# Mutating a minibinder against a bacterial RQC domain-containing protein

The target was a bacterial RQC domain-containing protein.

Target sequence: MGRTKQKVRYKLNSGGIKSLSDEEIKVILRAADELIGTGGRSMLAKILKGSKDKKVLKYGLNKCPSYGYYCELTREEITKRIDWMIKSGYLKIEYSGRLPVLIFTEKGWEIERETYANELLNKLTEILEDQDYSFVYELKDRNRGMILLLIEKIKNTKNARFIPLLKEWKRIEYKKVQTELQKAINYLMEVGF

Starting minibinder: MKERITPELLERYLALVREYFNEQGDPERAMAVVDQIRAEAGDNALALRAVRDAYNLVKYAKQ

Structure prediction before any mutation:
């Protein structure tokens, strides 16, 4: 008779850490983004360490830009930084069944949304040079707020070379995103030449 | 009985997530389906990736 699921316990220890740099915060959040709702502190530490653990490799987590950022630190030192992030309100633990998994706080997500939008902008800019727009199909079904931020960043480049990419992206998007894409196209046609 | 999530079942769950979120405007019901996917995913890499993607789609949608 299965009566109760015993939750896996955890204890936070940030050691003597008083603060982390803005870069460290962004890097930790970017790595945590790979695990949201599915993984916890241990897997996050493995990504940041650059571990070759079987699950890290199986899930492709070694392809994360933050992989190995703390390769010179011990697992304990990395975990203290993760715990500082949780205590400081960038990350939060919620239980998924028995397992304590990571989620973003509102503060953490605002930072990560910006980081990821910039990462995508860089990828789209590279695509302009290759003229292979197939990557836009990977943008569908992503977080709406992040996508709208990405569209605003594209507008701010004032680079009319984005127009063909935006037209291809518009063909495949939901109507609300199509509206914002059309606004970006119109803006770039006015000012991006 | 704990069965491993199949690709077909996963697609049905994801269709429910989109219906609750996009058509019914009910992020709490959408998240309940995401939690069900997580409960059935085990070590299935495809299902775990789908959970993470759905979390970003639904849980942080208003931010």

All structures and binding outcomes described here were predicted by computation, and none was measured.

## Trial 1: R18K/R38V

The R18K/R38V variant was predicted to bind less tightly than the starting design, which remained the baseline. Binder R18, in helix 1, had only grazed target D141 and Y174, while R38, in helix 2, had rested against target T38. Valine may have been too short to keep that contact, but the variant could not be placed reliably, and neither mutation was tested alone.

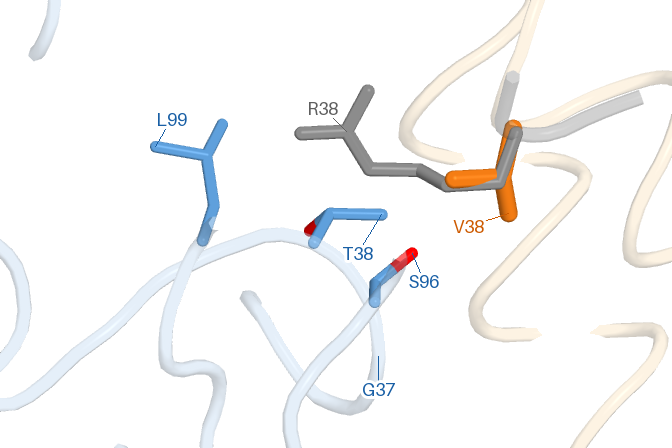
R38V near target G37, T38, S96 and L99, with the old side chain in gray, the new one in orange and target residues in blue. Only one of the repeated predictions is pictured each time, with dashes for its possible hydrogen bonds; the text counts only contacts that most of the models share.

## Trial 2: R52Y/Y60W

Once R52Y/Y60W was made, the binder was expected to grip far more loosely than the baseline. Both positions lay in helix 3. Binder R52 had formed a salt bridge with target D33 and hydrogen-bonded to its backbone. Binder Y60 had nestled among target I36, F104 and W109, bonding to the F104 backbone. No dependable pose emerged, but the lost charge at 52 and the bulkier ring at 60 were both plausible causes.

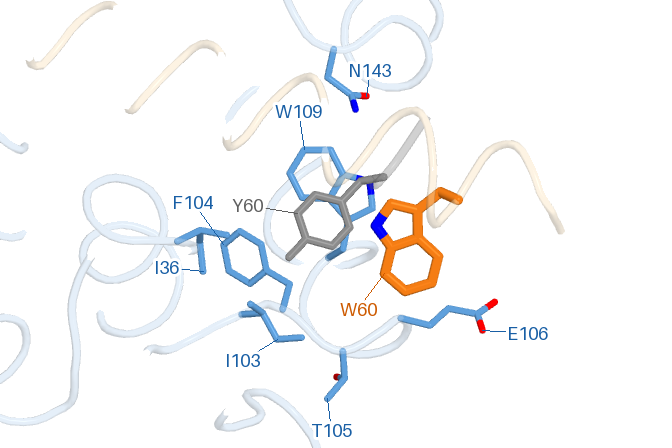
Y60W among target I36, F104, W109 and N143.

## Trial 3: V51H/R52Q

With V51H/R52Q, predicted binding deteriorated sharply relative to the baseline. Binder V51, in helix 3, had leaned on target T38, and where histidine would sit remained uncertain, as did the whole pose. Glutamine at 52 could offer hydrogen bonds but no salt bridge to target D33. That cast further suspicion on the loss of arginine, without clearing V51H.

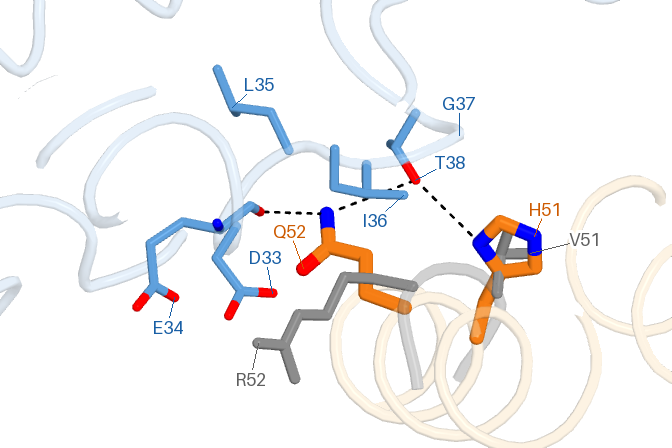
V51H and R52Q beside the target stretch from D33 to T38.

## Trial 4: Y55I/Q63S

The Y55I/Q63S change hurt predicted binding badly. Binder Y55, in helix 3, had covered target I36, G37 and I103. The binder's terminal Q63 had touched target E106 and W109 and made a backbone hydrogen bond with target R113. Glycine leaves a flat patch that a ring can cover, and branched isoleucine may have suited it poorly, though there was no trustworthy pose to check this against.

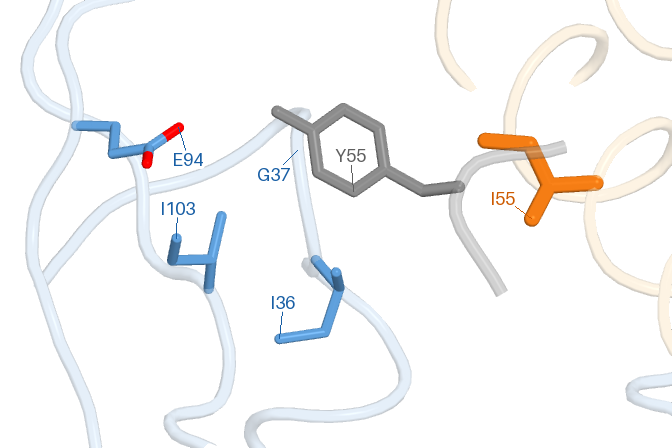
Y55I, with the variant laid onto the earlier design's pose, near target I36, G37, E94 and I103.

## Trial 5: Y55F/K59D

What Y55F/K59D did to computed binding was weaken it. Binder F55 kept the ring contacts with target I36, G37 and I103. Further along helix 3, K59 had formed a salt bridge with target E94, whereas D59 merely brushed target F104. Repulsion between the two acids may explain why the binder shifted.

In the new pose, binder Y20 and D35 gained hydrogen bonds to target E94 and S96, respectively. However, binder R49 lost its salt bridge with target E34, and binder Y60 let go of target I36 and the F104 backbone.

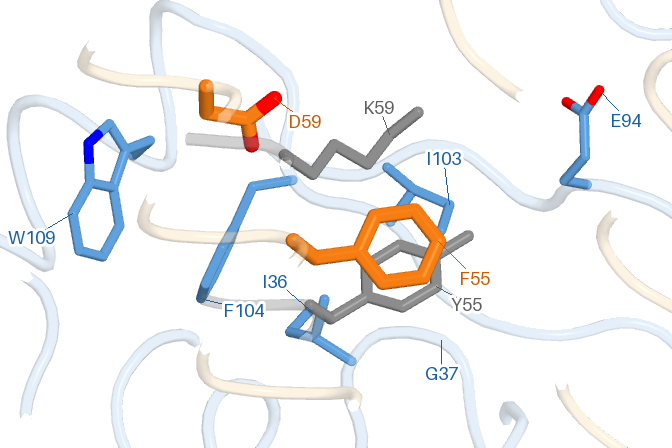
Y55F and K59D with target I36, G37, E94, I103 and F104.

## Trial 6: R38H/Y60M

The binder with R38H/Y60M was predicted to bind much less avidly than the baseline, still the starting design. Methionine had neither a ring to set against target F104 and W109 nor a hydroxyl for the F104 backbone, and histidine had less reach toward target T38 than arginine. Either could have mattered, as the complex was too uncertain to interpret.

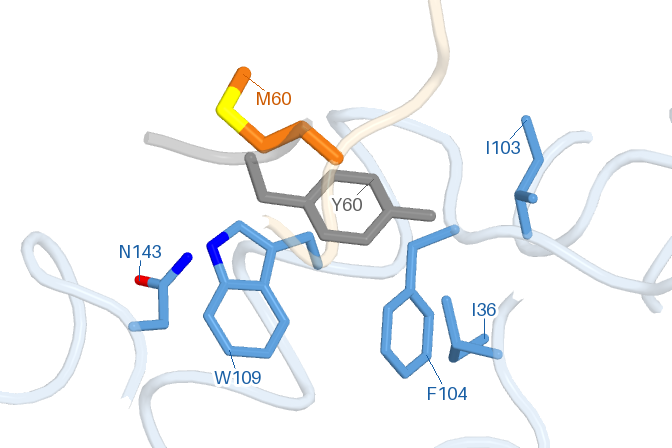
Y60M beside target I36, I103, F104, W109 and N143.

## Trial 7: D43T/N56H

The D43T/N56H variant was predicted to bind far more tightly and became the baseline. In the loop before helix 3, binder D43 had only skimmed target K55, K58 and Y59, whereas T43 made a backbone hydrogen bond with K58. In helix 3, H56 kept asparagine's hydrogen bond to target D33 and its backbone bond with target N143, and added contact with target W109.

Histidine probably suited this spot by combining polar atoms with an aromatic face, though its share of the gain could not be separated from threonine's. Binder R38 also gained a hydrogen bond to the target G37 backbone and contact with target S96.

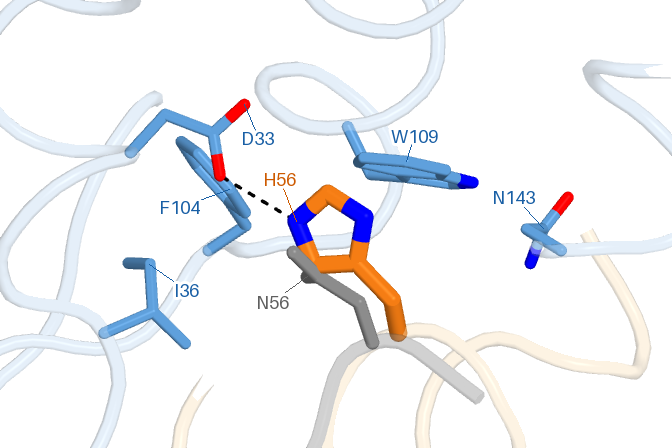
N56H among target D33, I36, F104, W109 and N143.

## Trial 8: L48F/Y55R

Once L48F/Y55R was made, the modelled grip was far looser than the new baseline's. In helix 3, F48 retained leucine's contacts with target T38 and Y59 and also reached L35. Binder R55, however, kept only target G37, giving up I36, I103 and the hydrogen bond that tyrosine made to target E94 in this baseline. Binder Q63 also lost its bond with target R113. The missing ring at 55 seemed the likelier cause.

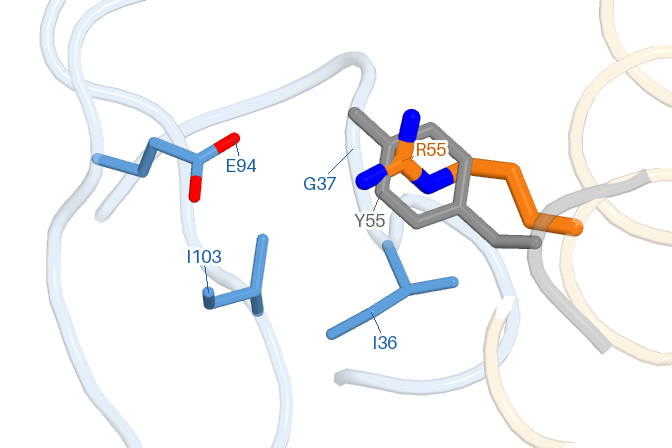
Y55R near target I36, G37, E94 and I103.

## Trial 9: L57F/Y60F

With L57F/Y60F, computed binding fell well below the baseline. Binder L57, in helix 3, had lain against target D141, while F57 found no lasting partner. Binder F60 still met target F104 and W109 but lost I36 and the hydrogen bond to the F104 backbone. This suggested that the tyrosine hydroxyl helped seat the ring, although L57F may have carried part of the cost.

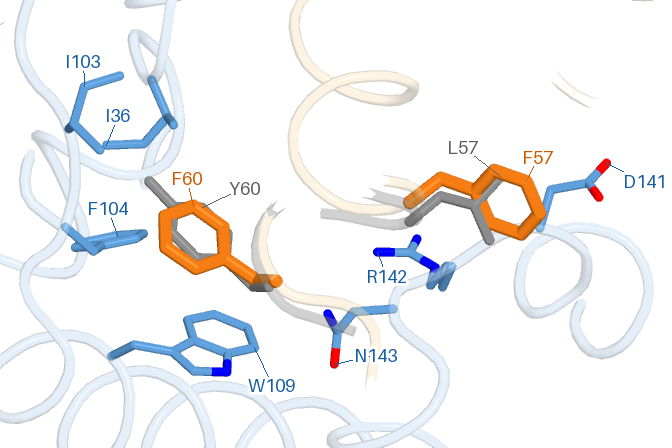
L57F and Y60F with target I36, F104, W109, D141 and N143.

## Trial 10: L48T/R52L

The L48T/R52L change was predicted to hurt binding severely. Threonine offered less nonpolar surface to target T38 and Y59, and leucine at 52 had no charge to pair with target D33. The binder found no convincing placement, as with every variant that replaced R52, though each of those carried a second mutation.

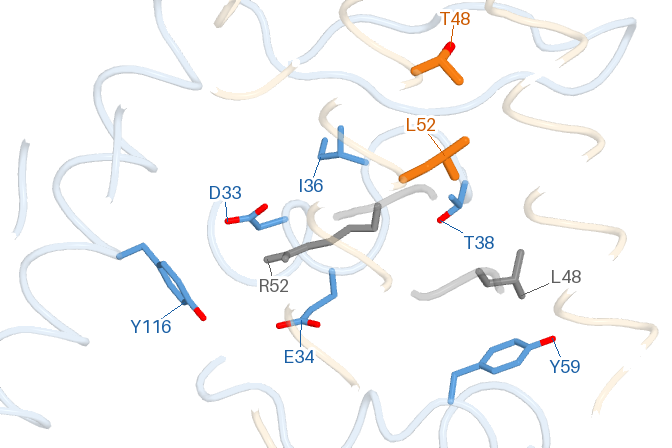
L48T and R52L near target D33, E34, T38 and Y59.

## Trial 11: H56L/Y60Q

The effect of H56L/Y60Q was to weaken modelled binding greatly. Binder L56 settled against target I36 and F104 but gave up histidine's hydrogen bond to D33 and its contact with W109. Binder Q60 preserved the bond to the target F104 backbone and still touched W109, yet lost tyrosine's packing against I36 and F104. Read alongside Y60F, this hinted that position 60 needed ring and hydrogen bond together.

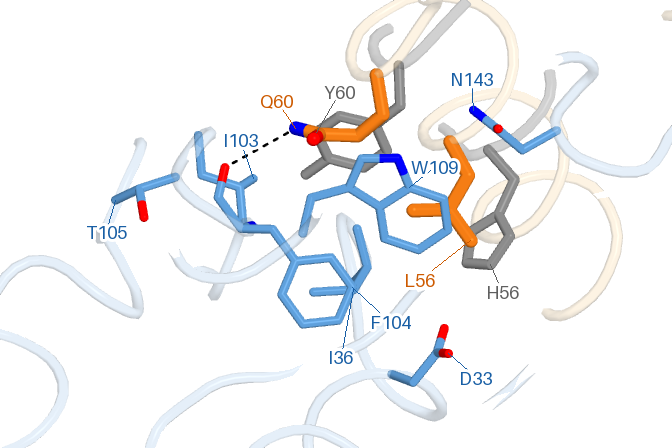
H56L and Y60Q among target D33, I36, F104, W109 and N143.

## Trial 12: R38T/Y55T

The binder with R38T/Y55T was expected to bind far less avidly than the baseline. Binder R38 had hydrogen-bonded to target S96 and the G37 backbone, whereas its replacement scarcely reached target T38. Threonine at 55 likewise only grazed target I36. Binder R52, though unchanged, lost its salt bridge and hydrogen bond with target D33, so the shorter side chains may have unsettled the neighboring interface too.

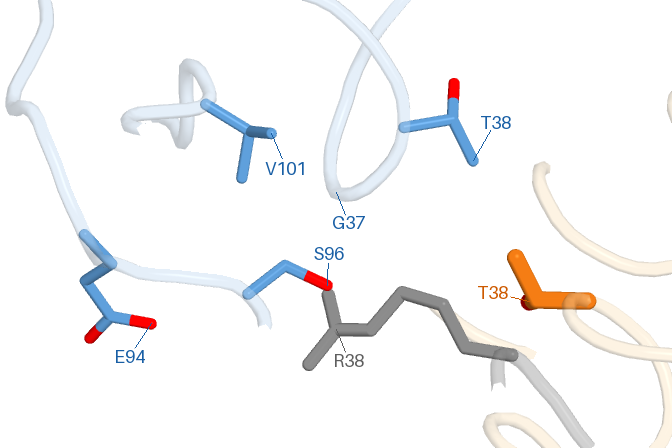
Binder mutation R38T near target G37, T38, E94 and S96.

## Trial 13: V51Y/Q63P

The V51Y/Q63P variant was predicted to bind about as tightly as the baseline and was not carried forward. Binder Y51 stayed against target T38 and added a hydrogen bond to the I36 backbone, while P63 abandoned glutamine's contacts with target E106, W109 and R113. Other contacts came and went elsewhere. Gains may have balanced losses, or the terminal residue may have contributed little to begin with.

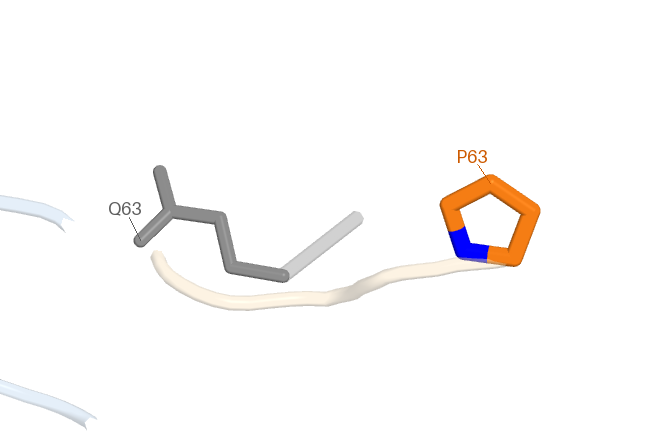
Q63P, with the old binder laid onto the new pose and no target residue close enough to be drawn.

## Trial 14: N22H/D35K

Once N22H/D35K was made, the binder was predicted to grip more tightly, and it became the baseline. Neither N22, in helix 1, nor D35, in helix 2, had engaged the target consistently. Binder H22 now hydrogen-bonded to target D141 and Y174 and rested against that tyrosine, while binder K35 formed a salt bridge with target E94. The pair apparently widened the interface beyond helix 3, with the individual contributions unresolved.

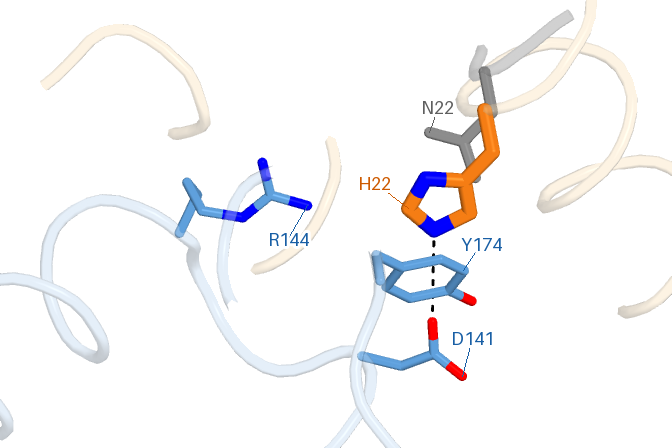
N22H beside target D141, R144 and Y174.

## Trial 15: A54Y/K62D

With A54Y/K62D, predicted binding deteriorated relative to the baseline. In helix 3, Y54 reached target D141 where alanine had made no regular contact. Position 62, in the binder's tail, had no stable partner as either lysine or aspartate. These contacts did not explain the decline.

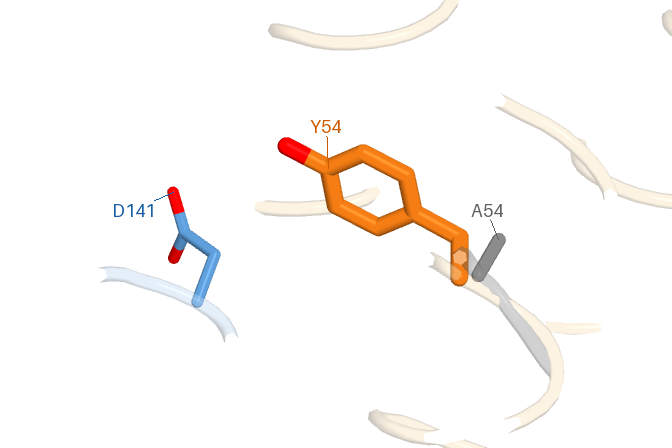
A54Y next to target D141.

## The final design

The best design combined N22H/D35K/D43T/N56H. It had a confidently modelled interface and was predicted to bind far more tightly than the start.

Final sequence: MKERITPELLERYLALVREYFHEQGDPERAMAVVKQIRAEAGTNALALRAVRDAYHLVKYAKQ

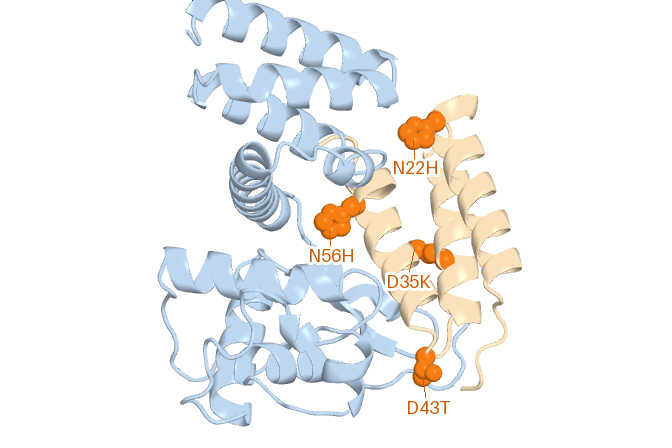
The whole final complex, with the target in pale blue, the binder in pale orange and the N22H/D35K/D43T/N56H side chains as orange spheres.

## What this target wants from a binder

The predictions favored an interface carried by binder helix 3, although paired mutations made each single-position preference an inference. At its center were arginine at 52 for target D33, tyrosine at 55 over target I36, G37 and I103, histidine at 56 between target D33 and W109, and tyrosine at 60 offering both ring and hydroxyl to target F104. Binder L48 supplied nonpolar contact with target T38 and Y59, and binder R49 paired with target E34.

Around that core, the favored design kept a long arginine at 38 and added threonine at 43 by target K58 and Y59, histidine at 22 by target D141 and Y174, and lysine at 35 opposite target E94. V51Y and Q63P were tolerated together. The predictions disfavored variants that removed the charge at 52, shortened 38, made 56 purely hydrophobic, replaced the tyrosine at 55 or 60, or put an acid at 59 near target E94.